# Minibinder designs against a gammaproteobacterial repressor

The target is a repressor from Gammaproteobacteria, possibly a single domain of it.

Target sequence: MEATDCSFLAPYALQVLGNEMEPEFPDRCIIIIDPTAQYNDGAYVFIEVEGVRWFRQYRDVGGRKWLKATNSLYPDIELNGYEYRILGIIIQRNIRRQIKHYSIST

Starting binder sequence: KKKYKKKYVKINVDELSEKEMIEKLNELLDELKEDEELVVELEGEDKDDIKFGLIEYFVEEGYNFNILLDASEDGNPLMIFRKKQ

Structure prediction before any mutation:
């Protein structure tokens, strides 16, 4: 495993900027990203697609894989045919110490 | 690609106000070199609530730092600060 910045081998905090993941992830909320977590359909992911980084919901529908913004004004992105790497999953949202946890359902 | 020398501080959240904690951490972060990381262990009654408040503060105000999260062997929260590249 190798990337230019591979120092994140533990959960880390980021601030969400913009409205693409509203209402679920409001602008300026804090998210905790686990770079080692397993992911499946419905997980919220930090992902690199053809060198560009995105925060989206990962969807796997019948083997076709998509990135979905929770804000419906933004289009879905089909991953098939692109080089991509999931950098981690969102495990927590923090808004002024109000915490929501996210887990992978099996 | 990068190894970090560890600098370590333990803060008892029962002994300092949040303002005093922020001031102490800012002093340590101002001295932090690019090849170092500051490992902050929180202990005390409200350690988890204080952790969340400090994360919020430093993510919003600490433009030059990434914050990683862990736990000590005693189960205390760890916050690990590294300078952004």
């Amino acid at each position: 495993m190798e990337a230019t910045d591979c120092s994140f081998l533990a959960p880390y905090a980021l601030q969400v900027l913009g409205n693409e993941m509203e209402p679920e992830f409001p602008d300026r909320c804090i998210i905790i990203i686990d770079p080692t977590a397993q992911y499946n359909d419905g997980a919220y992911v930090f992902i690199e697609v053809e060198g560009v980084r995105w925060f989206r919901q990962y969807r796997d529908v019948g083997g076709r894989k998509w990135l979905k913004a929770t804000n419906s004004l933004y289009p879905d992105i089909e991953l098939n045919g692109y080089e991509y790497r999931i950098l981690g999953i969102i495990i927590q949202r923090n808004i002024r110490r109000q915490i929501k946890h996210y887990s992978i359902s099996t | 690609k990068k190894k970090y020398k560890k600098k370590y501080v333990k803060i008892n959240v029962d002994e300092l106000s949040e303002k005093e904690m922020i001031e102490k951490l800012n002093e340590l972060l101002d001295e932090l070199k690019e090849d170092e990381e500051l490992v902050v262990e929180l202990e005390g009654e409200d350690k988890d609530d204080i952790k969340f408040g400090l994360i919020e503060y430093f993510v919003e105000e600490g433009y030059n730092f990434n914050i990683l999260l862990d736990a000590s062997e005693d189960g205390n929260p760890l916050m690990i600060f590294r300078k952004k590249q």

All structures and outcomes described here are computed, and no affinity is measured.

## Design 1: E18R/D49Y/L69F

E18R/D49Y/L69F is strongly disfavored by the calculation. In the parent sequence, binder E18 (helix 1) and D49 (helix 2) both form salt bridges with target R97. Binder L69 (strand 3) makes a backbone hydrogen bond with target P11 and rests against target I32. The variant has no reliable placement on the target. Removing both acids and adding a positive charge near R97 is a plausible cause, although the bulkier F69 may contribute.

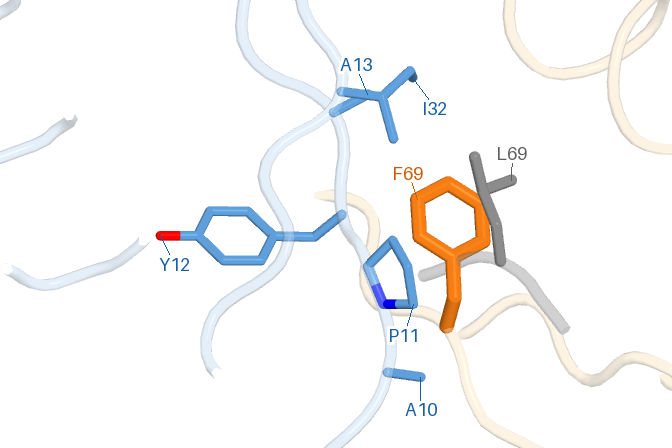
Binder edit L69F near target P11, Y12 and I32, with the old side chain gray, the new one orange and target residues blue. Each close-up shows one of several predicted models, with close polar atoms joined by dashes; the text counts only contacts that most of the models share.

## Design 2: D49N/E56Q/N66D

D49N/E56Q/N66D is expected to hurt. Binder D49 originally pairs with target R97, E56 (helix 2) lies along target R96 and hydrogen-bonds to its backbone, and N66 (strand 3) touches target F8. The variant's docking is uncertain. Amides keep the shape of the two acids but lack their charge, which may matter beside these arginines.

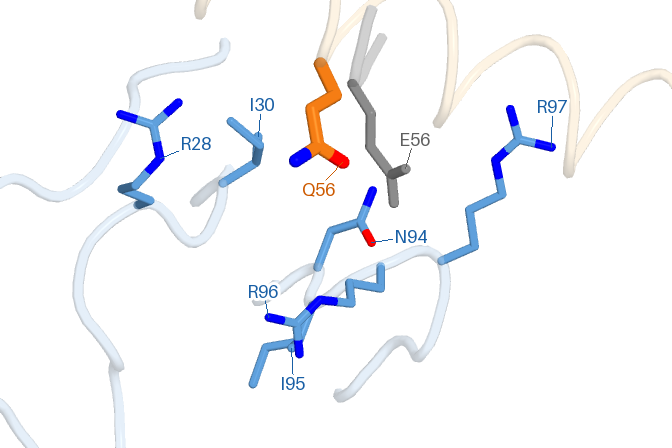
Binder edit E56Q with target N94, R96 and R97.

## Design 3: N26K/L68P

The calculation weighs heavily against N26K/L68P. Binder N26 (helix 1) has no consistent target contact, while L68 (strand 3) meets target F8. No dependable complex emerges. Proline is the likelier culprit: it lacks an amide hydrogen and could distort the strand between binder I67 and L69, which both hydrogen-bond to the target backbone.

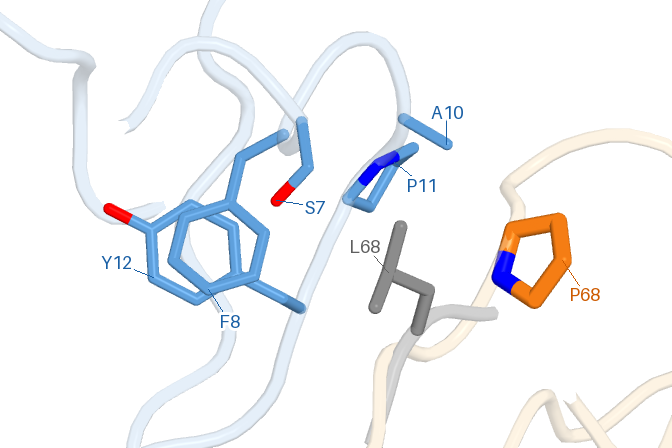
Binder edit L68P, laid onto the parent's pose, near target F8, A10 and P11.

## Design 4: D49W/I67Y

D49W/I67Y is expected to hurt substantially. The parent sequence has a salt bridge from binder D49 to target R97 and a backbone hydrogen bond from binder I67 to target A13. The variant cannot be positioned with confidence. Tryptophan cannot replace the charge pair, and tyrosine may crowd the paired strands, but the two effects are not separated.

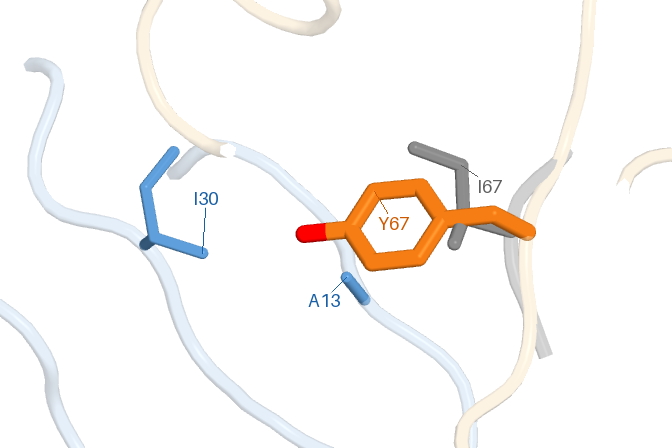
Binder edit I67Y, overlaid on the parent's pose, with target A13 and I30.

## Design 5: E56K/V59A

E56K/V59A, both in helix 2, is heavily disfavored. Binder E56 engages target R96, and V59 sits against target Q15 and I30. The modelled complex becomes unreliable. Lysine probably meets repulsion from the target's arginine-bearing loop, while alanine offers less nonpolar surface to I30.

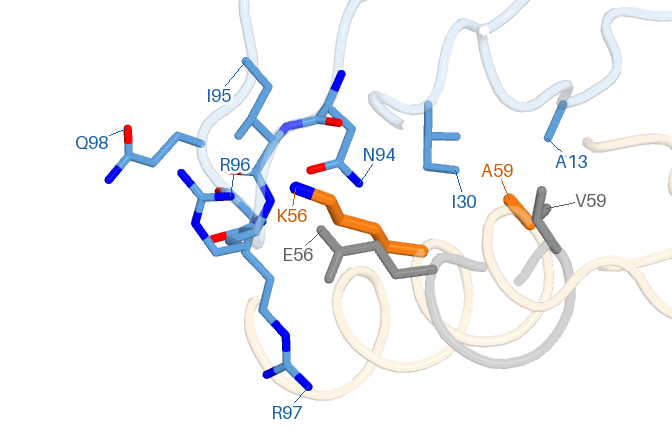
Binder edits E56K/V59A, laid onto the parent's pose, near target I30, R96 and R97.

## Design 6: F52Y

F52Y is expected to help. Both rings at this helix 2 position lean on target I99. Elsewhere, binder L68 exchanges its contact with target F8 for one with A10. The added hydroxyl may suit the nearby polar residues of the target, but no new hydrogen bond appears, so the contacts leave the gain largely unexplained. F52Y enters the parent sequence.

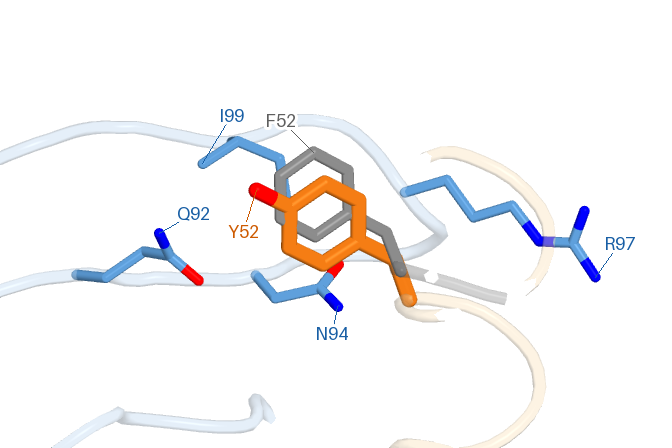
Binder edit F52Y with target Q92, N94, R97 and I99.

## Design 7: R82Y

The calculation disfavors R82Y. Binder R82 (strand 4) only grazes target F8, and tyrosine merely brushes target S7. Such marginal contacts do not account for the decline, which could reflect the lost charge or a change within the binder. R82 is retained.

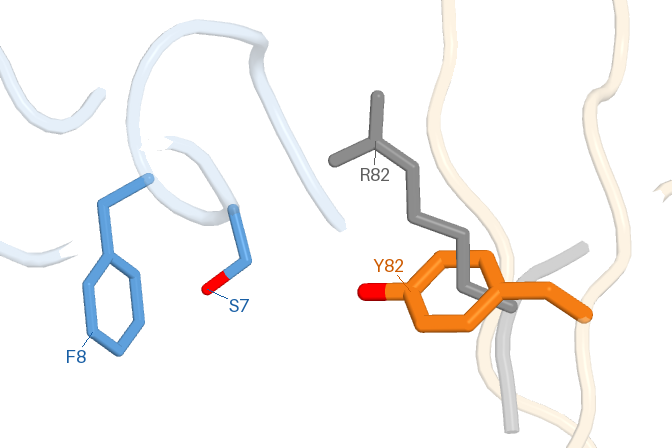
Binder edit R82Y beside target S7 and F8.

## Design 8: K2Q

K2Q is expected to make little difference. Neither side chain holds a contact with the target from this loop at the binder's N terminus, consistent with a tolerant position. The parent sequence keeps K2.

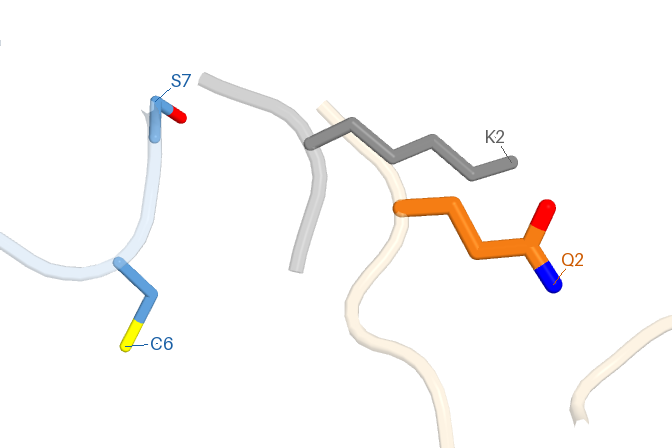
Binder edit K2Q near target C6 and S7.

## Design 9: K2L/I67A

K2L/I67A is strongly disfavored. Binder K2 makes no lasting target contact, whereas I67 pairs with the backbone of target A13. The variant finds no well-defined binding mode. Alanine can make the same hydrogen bond but is a poorer strand former. Together with design 4, this suggests that isoleucine's size and branching support the strand, though neither design edits I67 alone.

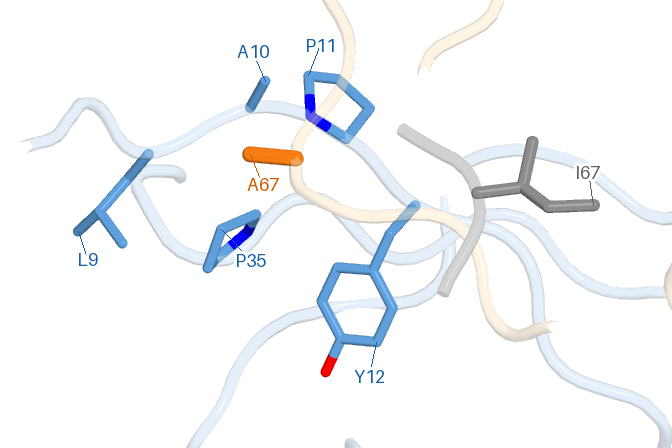
Binder edit I67A, overlaid on the parent's pose, near target A10, P11 and Y12.

## Design 10: Y52W/V59F

The calculation favors Y52W/V59F. Binder Y52 touches only target I99, while W52 also reaches I32, Q92 and N94. Binder F59 keeps valine's contacts with target Q15 and I30 and adds A13 and L14. The larger rings appear to let helix 2 cover more of the target's strands, burying nonpolar surface. Their individual contributions are unresolved, and both are carried forward.

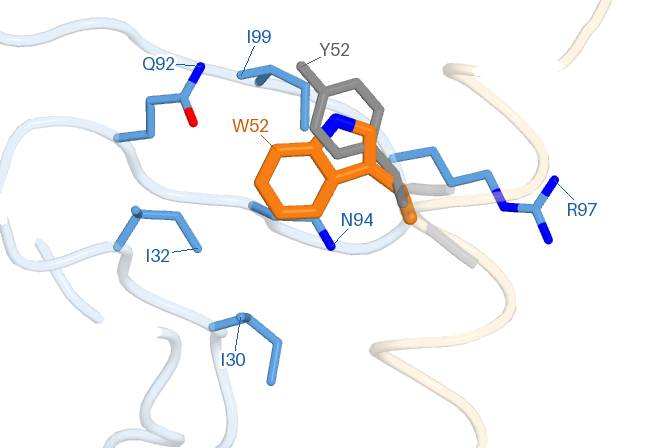
Binder edit Y52W with target I32, Q92, N94 and I99.

## Design 11: W52F/F59H

W52F/F59H is expected to hurt greatly. Binder W52 and F59 in the parent sequence spread over the target's strands, including I30, I32 and I99, but the variant's placement is uncertain. Phenylalanine at 52 is compatible with docking in the starting design, so the polar histidine near target L14 and I30 may be the greater liability.

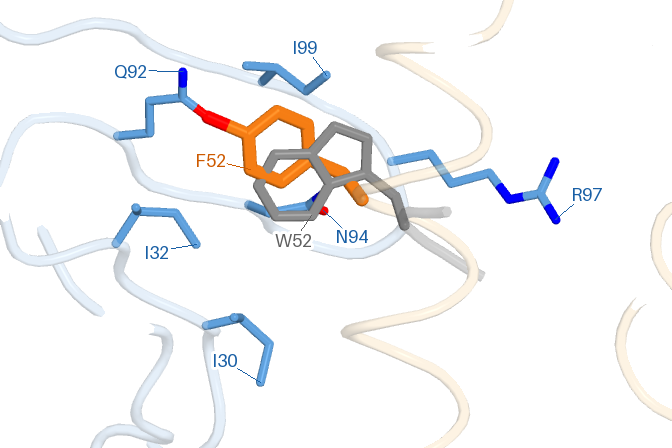
Binder edit W52F with target I32, Q92, N94 and I99.

## Design 12: K3Y/F59Y

K3Y/F59Y is markedly disfavored by the calculation. Binder loop position 3 has no stable target contact before or after. Y59 preserves phenylalanine's contacts with target A13, L14, Q15 and I30 and adds a hydrogen bond to the A13 backbone. The contacts therefore do not explain the loss. Burying a hydroxyl may cost more than the bond returns, although an effect of K3Y cannot be excluded.

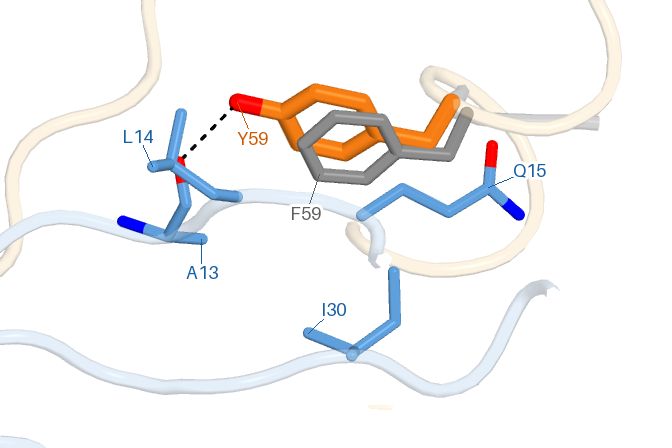
Binder edit F59Y with target A13, L14, Q15 and I30.

## Design 13: V13T

V13T is essentially neutral in the calculation. The two residues are similar in shape, and neither engages the target from this binder loop. V13 stays in the parent sequence.

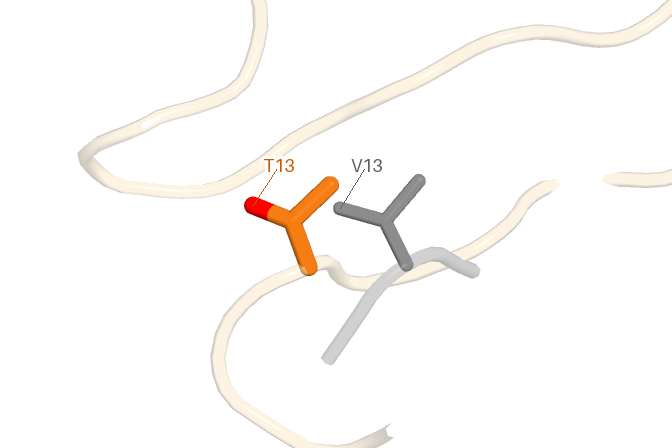
Binder edit V13T, with no target residue close enough to be drawn.

## Design 14: W52F/F59S

A large penalty is predicted for W52F/F59S. The broad contacts of binder W52 and F59 with the target's strands give way to a poorly defined complex. Serine is small and polar and would probably leave target I30 uncovered. As in design 11, the simultaneous loss of tryptophan prevents assigning the result to position 59 alone.

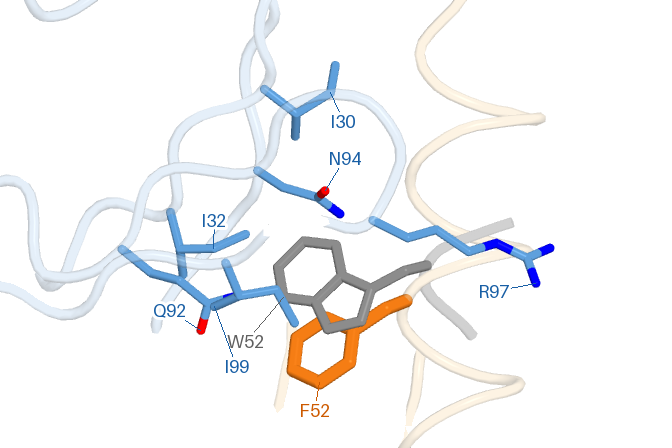
Binder edit W52F near target I30, I32 and I99.

## Design 15: K19E/L54I/Y63R

K19E/L54I/Y63R is favored by the calculation. These binder positions, in helix 1, helix 2 and a loop respectively, make no persistent target contact in either sequence. Elsewhere, binder K84 gains a salt bridge with target E2, and binder E60 loses a hydrogen bond to target Q15. The benefit is presumably indirect, perhaps through internal packing or charge distribution, and cannot be credited to one edit. All three join the parent sequence.

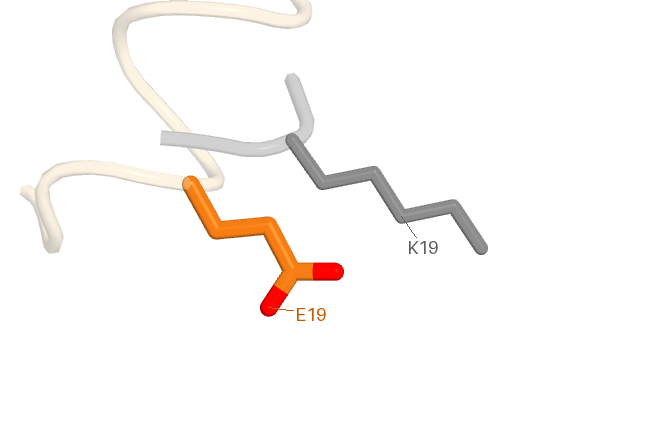
Binder edit K19E, with no target residue near enough to show.

## Design 16: N66D/A71D

N66D/A71D, both in strand 3, leaves the prediction about level. Binder D66 touches target F8 as asparagine does, and position 71 remains without a regular target partner. A new salt bridge from binder E60 to target R28 may offset the loss of the one from binder K84 to target E2. The tolerance of D66 here hints that the other edits drive the result of design 2. Neither edit is kept.

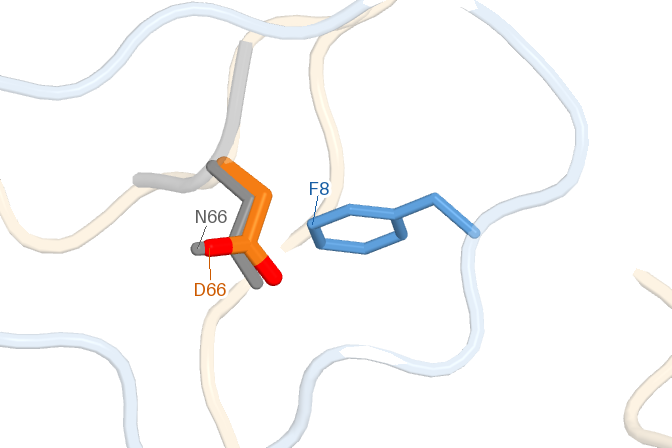
Binder edit N66D beside target F8.

## The resulting binder

Design 15 is the best overall. It carries K19E/F52W/L54I/V59F/Y63R relative to the starting design, is strongly favored over it, and has a confidently predicted interface.

Final binder sequence: KKKYKKKYVKINVDELSEEEMIEKLNELLDELKEDEELVVELEGEDKDDIKWGIIEYFFEEGRNFNILLDASEDGNPLMIFRKKQ

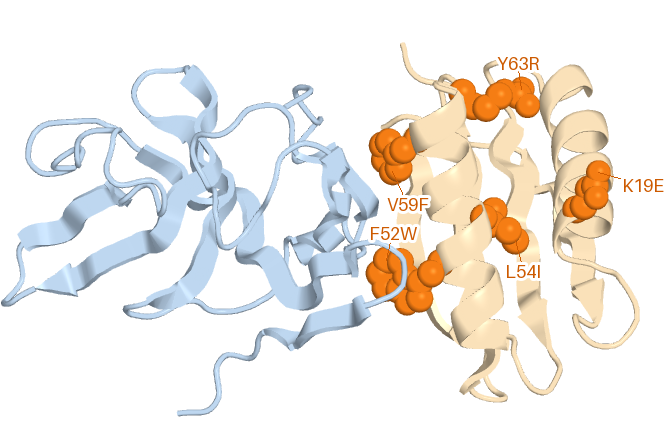
The final complex, with the target pale blue, the binder pale orange and side chains that differ from the start as orange spheres.

## What the predictions favor against this target

The predictions favor large hydrophobic rings on binder helix 2. W52 covers target I32, Q92, N94 and I99, and F59 covers target A13, L14, Q15 and I30, with binder I55 also meeting I30. Every design with a smaller or more polar residue than the parent's at 59 fares much worse, though each includes another edit.

Acidic residues are preferred around target R97. In the final model, binder E18, D49 and E56 all form salt bridges with it, and E56 also hydrogen-bonds to target N94. Designs that neutralize or reverse these charges are disfavored, again in combination with other edits.

Binder strand 3 provides backbone pairing, from I67 to target A13 and from L69 to target P11, while L68 meets target F8 and L69 meets target I32. The calculation favors keeping these branched aliphatic residues and avoiding proline, alanine or aromatic replacements. At the periphery, it prefers arginine to tyrosine at binder position 82 and tolerates Q2, T13 and D66.